Mutating a nanobody against endoribonuclease YbeY

The surface of YbeY covered by this nanobody consisted mainly of β-strands flanked by helices, with exposed phenylalanines and leucines lying beside acidic side chains. The target was the endoribonuclease from the Patescibacteria group, or possibly one domain of it.

Target sequence: MNSLWEKLKNRVLGRKYDLSLFFLPEKEMRRLNSTYRKKDYPANVLSFPLSKTAGEILINSFYKRKVKASTYLFIHSLLHLKGLGHGKRMSETETRMLRAIYPERYEAIMKEFFVSE

Starting nanobody: QVQLVESGGGLVQPGGSLRLSCAASGRGFNIRAMVWVRQPPGKGLEWVSGIMAFTKVTVYADSVEGRFTIIRDNDKKMVYLQMTSLKTEDTAVYYCAKDSESSAYSVDGLDSEGQGTQVTVSS

The predicted pose of the binder on its target:
Amino acid sequence: MNSLWEKLKNRVLGRKYDLSLFFLPEKEMRRLNSTYRKKDYPANVLSFPLSKTAGEILINSFYKRKVKASTYLFIHSLLHLKGLGHGKRMSETETRMLRAIYPERYEAIMKEFFVSE
Amino acid sequence: QVQLVESGGGLVQPGGSLRLSCAASGRGFNIRAMVWVRQPPGKGLEWVSGIMAFTKVTVYADSVEGRFTIIRDNDKKMVYLQMTSLKTEDTAVYYCAKDSESSAYSVDGLDSEGQGTQVTVSS
């Protein structure tokens, strides 16, 4: 995990949180999304809390070299693991965190995923 | 923390098979992703395979996919690497490690604490 992602994880979940992360091919992300969420399309990211202090993140490998997009997906997953559901609080927190990293690009990055979700 | 002991290496012919074992002791094994890395002669560490603790999702380096299988047994605190169709290029010292919150396909932040186990593929 790069230093930015480590800082984001520590800020949201704390330094003692045990986080595991893999990138997976789109076929596997589709299969897991069908199994765990009953949706028949490839997920961009999936997050699985193991406990209050441990969790797993799976990111579609399509985004592996798309640093800005994968950083947004990572932030989104951290907030899910923290316990935020979809809604205004999550959207505002995502926006604030992404804007702090990419002040000129954050809206374009997030808009990309509204269409894909 | 987790202490890790690798075993099961040896000398095999090309096309042969071998199963490596990683015995874990201490706390935290059941909640951490586990990985295999290897160090070929005269080279740096190379990421080989990883397995998630909960989802049991597996990931492989391109060079070993289809030939190697990573398996974990949380009750016994064991990780295995089942290797088939071995090639001379697979010759290396193999280490298991807990994933230090690094992404798959990266050795960054991995802490290989054991002596490793030598695999030599030669005719």

Residues are numbered sequentially along each chain, not by an antibody scheme, and all mutations were in the binder. Every structure and effect described here came from computational prediction, not measurement. The starting nanobody served as the current lead until a design beat it.

1. The first design carried p.Val59Ile, at a valine that rested against target Phe22 and Leu24. It was predicted to underperform the current lead. No reliable bound structure emerged, so crowding by the extra methyl group was only a possible explanation.

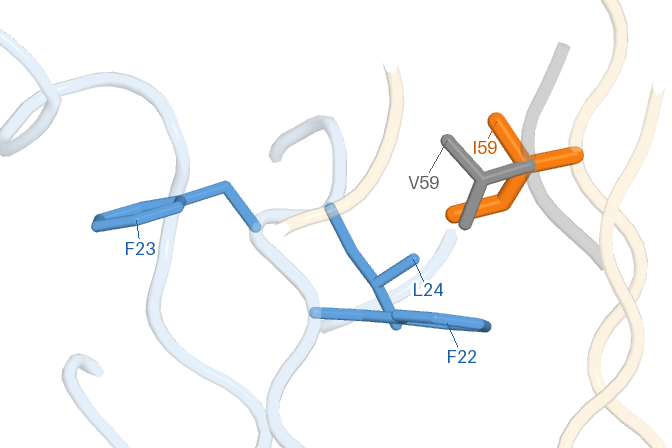
Binder p.Val59Ile, with the old side chain in gray, the new one in orange, and target Phe22, Phe23 and Leu24 in blue. Dashes in these pictures mark polar contacts in a single prediction; some don't hold up in repeat predictions, and the text doesn't count them.

2. This design combined p.Arg32Leu and p.Glu101Asp. The arginine formed a salt bridge with target Asp18, while the glutamate touched target Met1 and Leu19 and lay near the like charge of Asp18. Compared with the current lead, the pair gave looser predicted binding. The binder could not be placed with confidence, and neither mutation could be blamed individually.

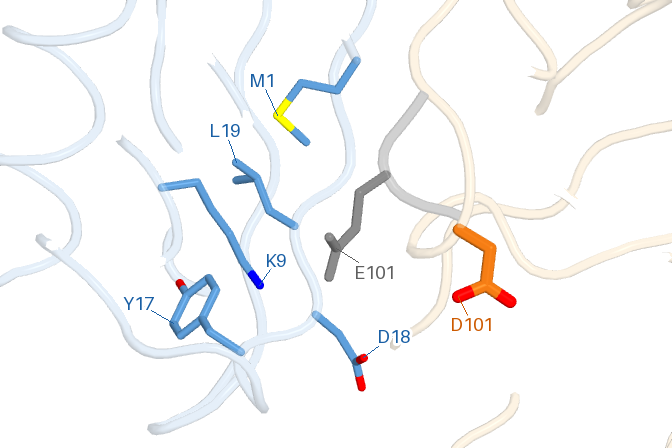
Binder p.Glu101Asp near target Met1, Lys9, Asp18 and Leu19.

3. The mutation p.Thr55Val replaced a threonine that touched target Phe48 and hydrogen-bonded to target Glu56 through both backbone and side chain. What it produced was much weaker predicted binding. The new contacts were uncertain, but valine is nearly threonine's shape without the hydroxyl, which suggested that the hydroxyl's bond mattered.

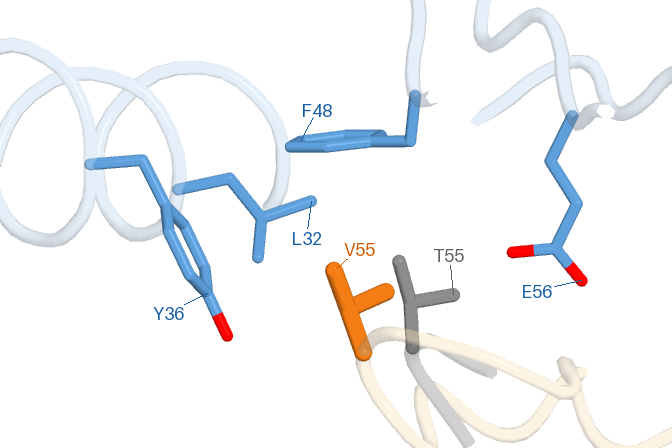
Binder p.Thr55Val with target Leu32, Tyr36, Phe48 and Glu56.

4. Here p.Arg32Ser accompanied p.Phe54Leu. The arginine paired with target Asp18, and the phenylalanine lay against target Phe48 and Leu50, its backbone bonded to Glu56. The predicted advantage went to the current lead by a wide margin. No dependable complex was obtained. Leucine may have covered the hydrophobic patch less well than a ring, but the two effects were not separable.

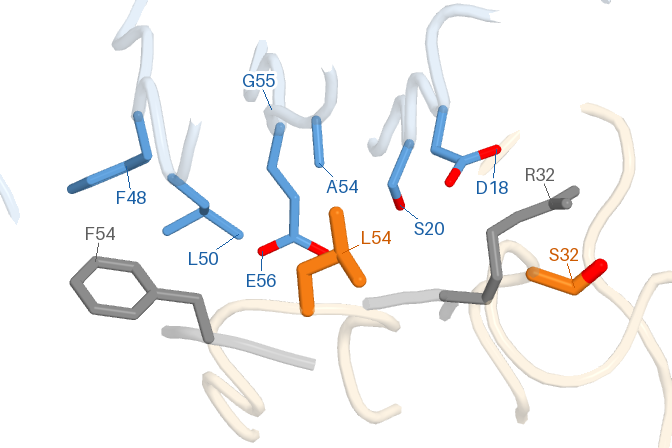
Binder p.Phe54Leu and p.Arg32Ser with target Asp18, Ser20, Phe48, Leu50 and Glu56.

5. The pair p.Ile31Phe and p.Gly50Phe altered an isoleucine that contacted target Asp18 and Ala54 and a glycine that grazed target Phe22. This binder was predicted to fall far short of the current lead. Its position on the target was unresolved. Either ring could have been too bulky, particularly where there had been no side chain at all.

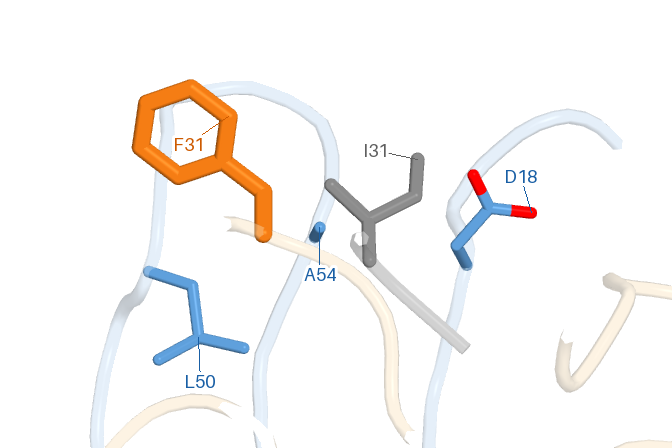
Binder p.Ile31Phe beside target Asp18, Leu50 and Ala54.

6. With p.Thr55Ile, the threonine contacting target Phe48 and Glu56 became a larger hydrophobic residue. Modelled binding was looser than for the current lead. There was no trustworthy structure to inspect, but isoleucine, like valine, cannot donate a side-chain hydrogen bond to a carboxylate, a plausible cause of both losses.

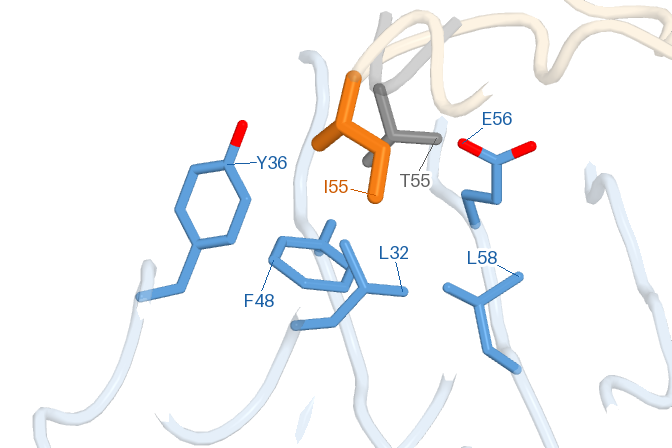
Binder p.Thr55Ile among target Leu32, Tyr36, Phe48, Glu56 and Leu58.

7. The mutation p.Ser103Lys changed a serine that only brushed target Met1 and Leu21. Predicted binding was essentially unaltered, and the lead stayed. The lysine hardly reached target Met1, and binder Glu101 lost its contact with that residue. Position 103 probably had enough open space for a long, flexible side chain.

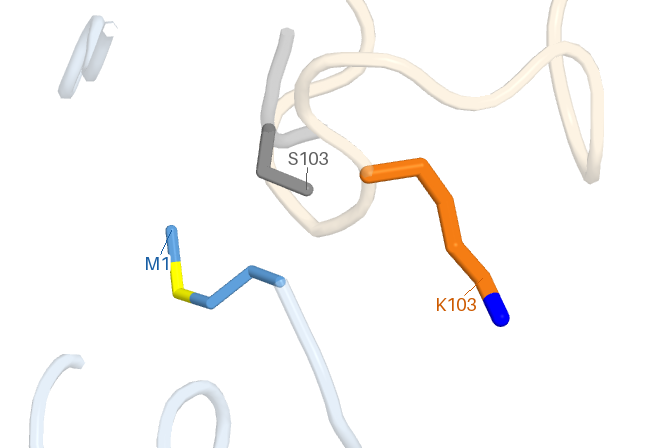
Binder p.Ser103Lys near target Met1, with the old binder laid onto the new pose.

8. Next was p.Tyr105Gly, at a tyrosine that leaned on target Lys64. In predicted binding, the current lead had the advantage. The variant gave no convincing bound arrangement. Glycine removes the side chain and frees the backbone, and either change might have unsettled this loop.

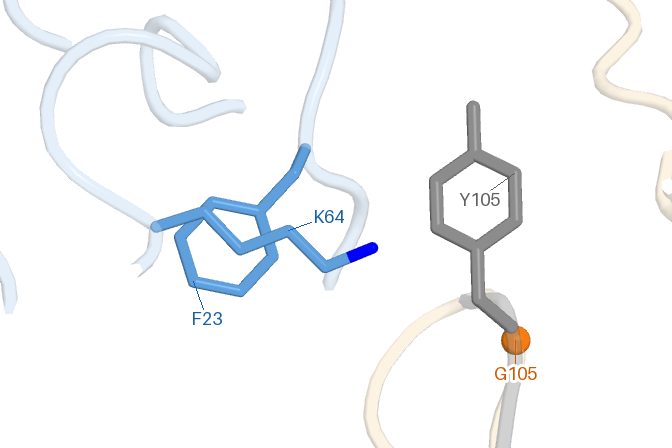
Binder p.Tyr105Gly with target Phe23 and Lys64.

9. This design joined p.Thr55Asn, at the threonine contacting target Phe48 and Glu56, with p.Ser103Trp, at the serine skimming target Met1 and Leu21. It was predicted to underperform the current lead severely. Without a reliable complex, disturbed hydrogen bonding at 55 and excess bulk at 103 both remained possible causes.

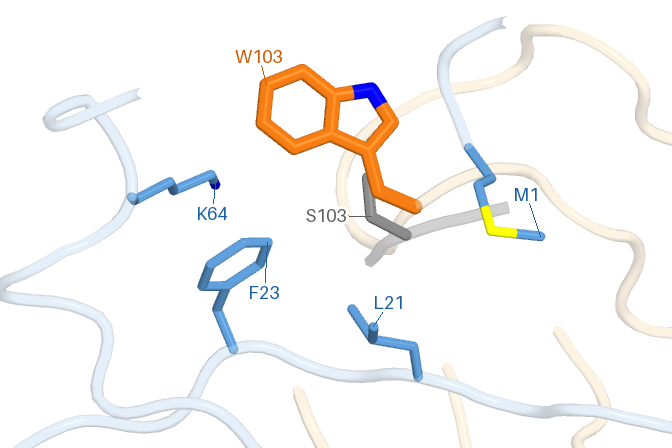
Binder p.Ser103Trp near target Met1, Leu21, Phe23 and Lys64, with the variant laid onto the earlier design's pose.

10. The single mutation p.Arg32Tyr replaced the arginine salt-bridged to target Asp18. Compared with the current lead, it produced much looser computed binding. The tyrosine's contacts could not be established. A rigid ring may have fitted poorly here, so the result did not show that the salt bridge itself was needed.

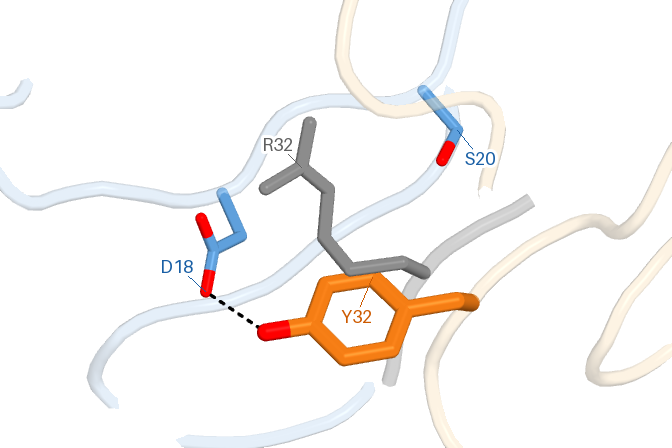
Binder p.Arg32Tyr beside target Asp18 and Ser20.

11. With p.Tyr105Asn, the tyrosine against target Lys64 became a small amide. What this produced was tighter predicted binding, and the design became the current lead. The asparagine contacted target Phe22 and Phe23 and hydrogen-bonded to the backbone of Phe23. A short polar side chain apparently suited this exposed strand backbone, offering a bond that glycine had no side chain to make.

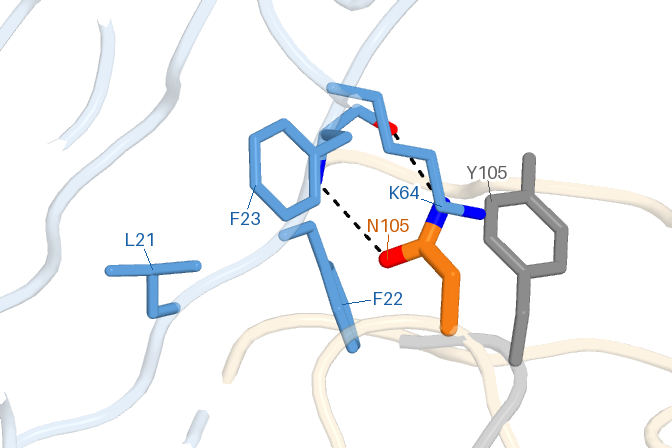
Binder p.Tyr105Asn with target Leu21, Phe22, Phe23 and Lys64.

12. The mutation p.Glu101Phe replaced a glutamate that, in the new lead, touched target Met1 and Leu19 and formed a salt bridge with Lys9. The predicted advantage went to the variant, which took over as lead with Asn105 retained. The ring nestled among target Trp5, Glu6, Lys9, Leu19, Ser20 and Phe74, and binder Ser102 gained packing and a hydrogen bond with target Glu6. Filling this partly aromatic pocket between helices and strand probably outweighed the lost ion pair.

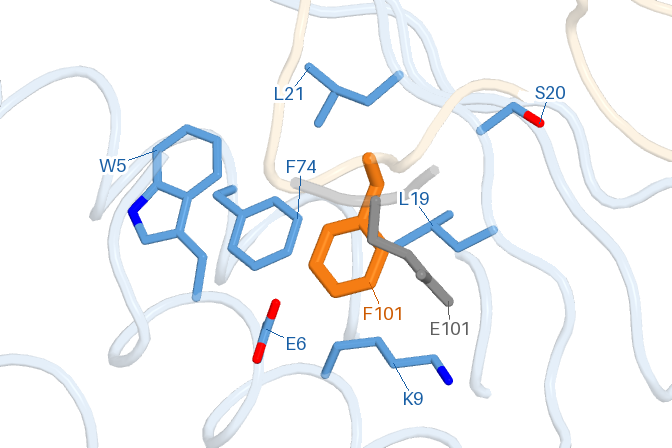
Binder p.Glu101Phe among target Trp5, Glu6, Lys9, Leu19, Ser20 and Phe74.

13. Here p.Thr55Asn was tried alone, at the threonine that touched target Phe48 and bonded to Glu56. The binder was predicted to underperform the current lead. Asparagine kept the packing but lost the backbone and side-chain hydrogen bonds to target Glu56. Polarity alone seemed insufficient, and the placement of threonine's hydroxyl was probably what counted.

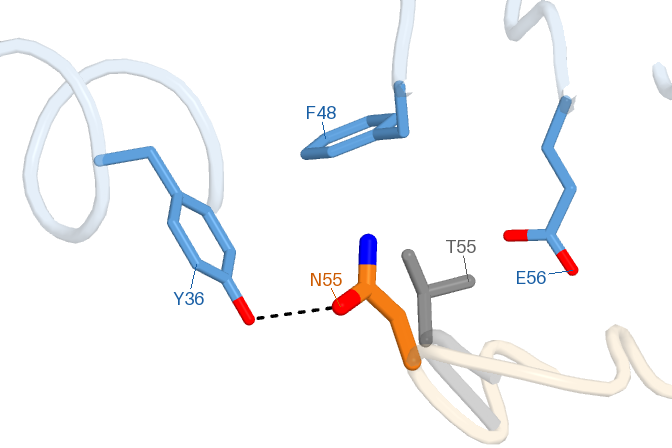
Binder p.Thr55Asn with target Tyr36, Phe48 and Glu56.

14. The mutation p.Asn105Gly changed the asparagine that lay against target Phe23 and bonded to its backbone. Relative to the current lead, it gave looser modelled binding. Glycine made no consistent target contact, and binder Ser102 lost its hydrogen bond to target Glu6. This suggested that the asparagine also steadied the surrounding loop.

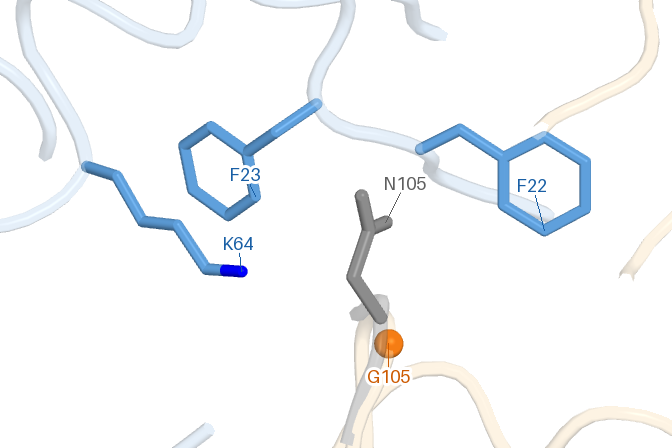
Binder p.Asn105Gly near target Phe22, Phe23 and Lys64.

15. With p.Arg32Ala, the arginine paired with target Asp18 was shortened to a methyl side chain. Predicted binding was about the same, and the lead was kept. Alanine made only glancing contact with target Ser20. The salt bridge therefore looked dispensable, at least in this background, as exposed ion pairs often are because water competes for both charges.

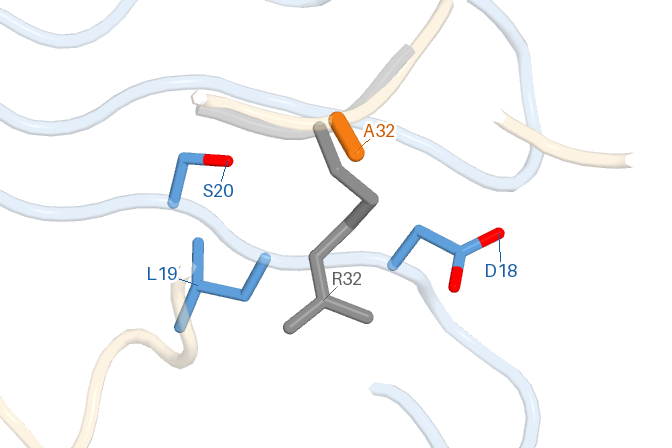
Binder p.Arg32Ala beside target Asp18, Leu19 and Ser20.

16. The mutation p.Ser103Phe put a ring where serine just reached target Met1. Against the current lead, the prediction was a tie, so it was not carried forward. Both the phenylalanine and binder Ser102 picked up contact with target Asn2. As with lysine, the position seemed too peripheral for the change to matter much.

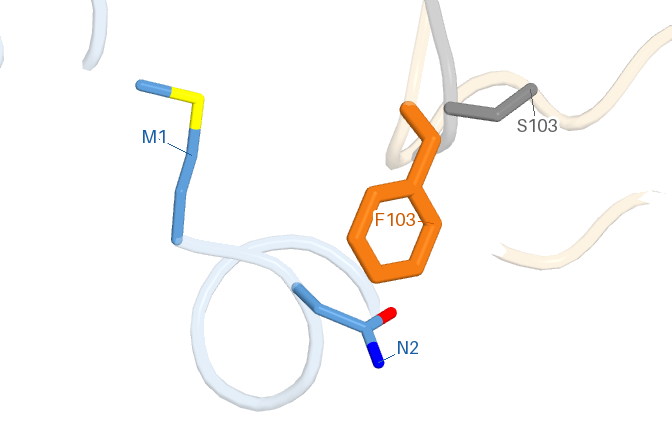
Binder p.Ser103Phe with target Met1 and Asn2.

17. This design combined p.Arg32Ala, at the salt bridge to target Asp18, with p.Val57Ala, at a valine touching target Leu24, Leu32 and Leu58. It was predicted to outperform the current lead, and both mutations were kept. Binder Ala32 grazed target Ser20, binder Ala57 retained only target Leu58, and binder Phe54 regained contact with target Phe48. Since p.Arg32Ala alone had been neutral, the gain pointed to p.Val57Ala or to the combination. Less bulk may have let the neighbouring loop settle better.

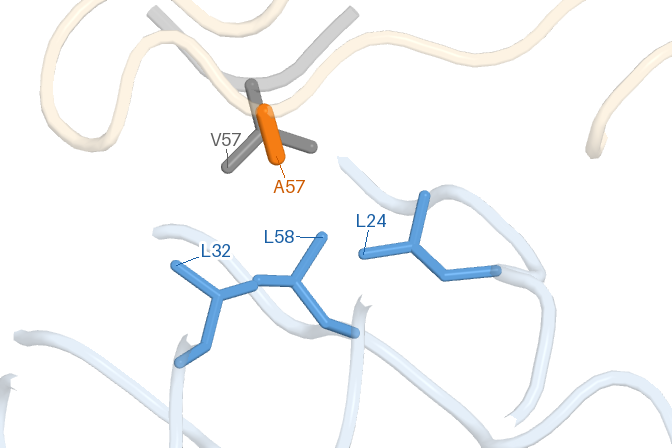
Binder p.Val57Ala with target Leu24, Leu32 and Leu58.

18. The mutation p.Asn105Ile put a similarly sized hydrophobic residue in place of the asparagine bonded to the backbone of target Phe23. Computed binding was looser than for the current lead. Isoleucine touched target Asn2 instead, and binder Ala104 gained contact with target Leu21. Meanwhile, binder Val35 parted from target Phe22, and binder Ser102 lost its packing and bond with target Glu6. Without the amide's anchor, the loop probably shifted.

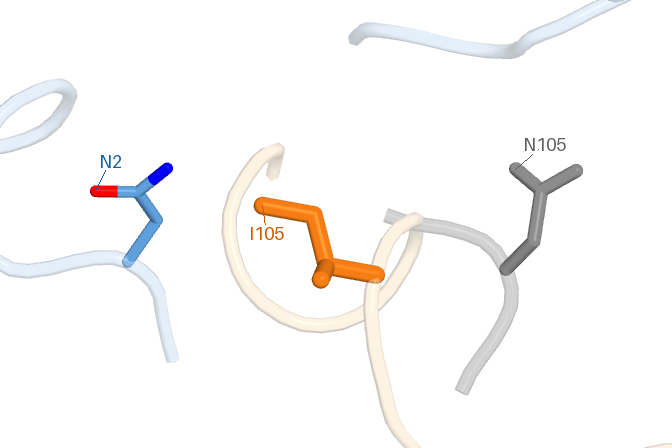
Binder p.Asn105Ile near target Asn2, with the old binder laid onto the new pose.

19. With p.Val59Leu, the valine on target Phe22 and Leu24 became a longer side chain. What resulted was weaker predicted binding, leaving the lead unchanged. Leucine held only target Leu24. Binder Ile31 gained contact with target Leu50, and binder Lys98 formed a salt bridge with target Asp18. However, binder Val35 and Ala57 came away from target Phe22 and Leu58, respectively, and binder Ser102 lost its bond to target Glu6. Together with the isoleucine result, this suggested that extra bulk here disturbed the binder's seating.

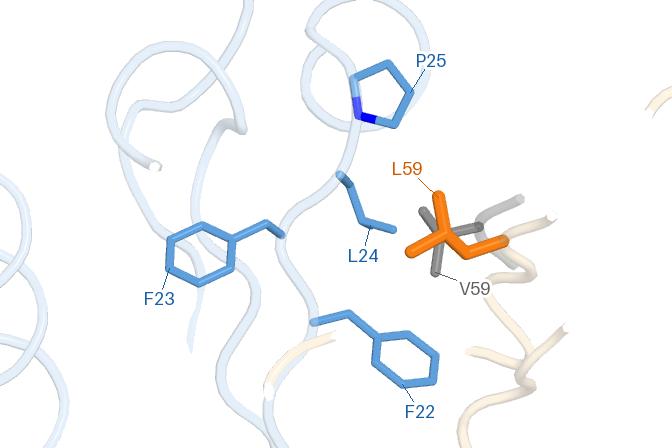
Binder p.Val59Leu with target Phe22, Phe23, Leu24 and Pro25.

The best overall was design 17, carrying p.Arg32Ala, p.Val57Ala, p.Glu101Phe and p.Tyr105Asn. It was predicted to bind far better than the starting nanobody, and its interface was modelled with confidence.

Final sequence: QVQLVESGGGLVQPGGSLRLSCAASGRGFNIAAMVWVRQPPGKGLEWVSGIMAFTKATVYADSVEGRFTIIRDNDKKMVYLQMTSLKTEDTAVYYCAKDSFSSANSVDGLDSEGQGTQVTVSS

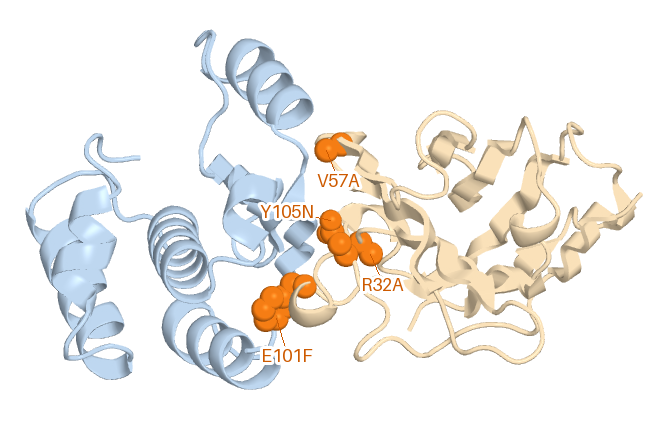
The whole final complex, with the target in pale blue, the binder in pale orange, and side chains that differ from the start as orange spheres.

Against this target, the predictions favored three side chains in particular. These were a phenylalanine at binder position 101 for the pocket lined by target Trp5, Leu19 and Phe74, an asparagine at 105 to bond with the backbone of target Phe23, and a threonine at 55 to bond with target Glu56. Around them, binder Met52 and Phe54 covered the hydrophobic strand surface, while the backbone of binder Ala33 bonded to target Ser20 and that of binder residues 53 to 55 bonded to target Glu56. Those supporting contacts were not tested in isolation.

Elsewhere the predictions favored modest size in the binder, with valine at 59 and alanine at 57 alongside alanine at 32. Position 103 accepted lysine or phenylalanine without benefit. They disfavored valine, isoleucine or asparagine at 55, glycine or isoleucine at 105, larger aliphatic residues at 59, tyrosine at 32, and phenylalanines introduced together at 31 and 50.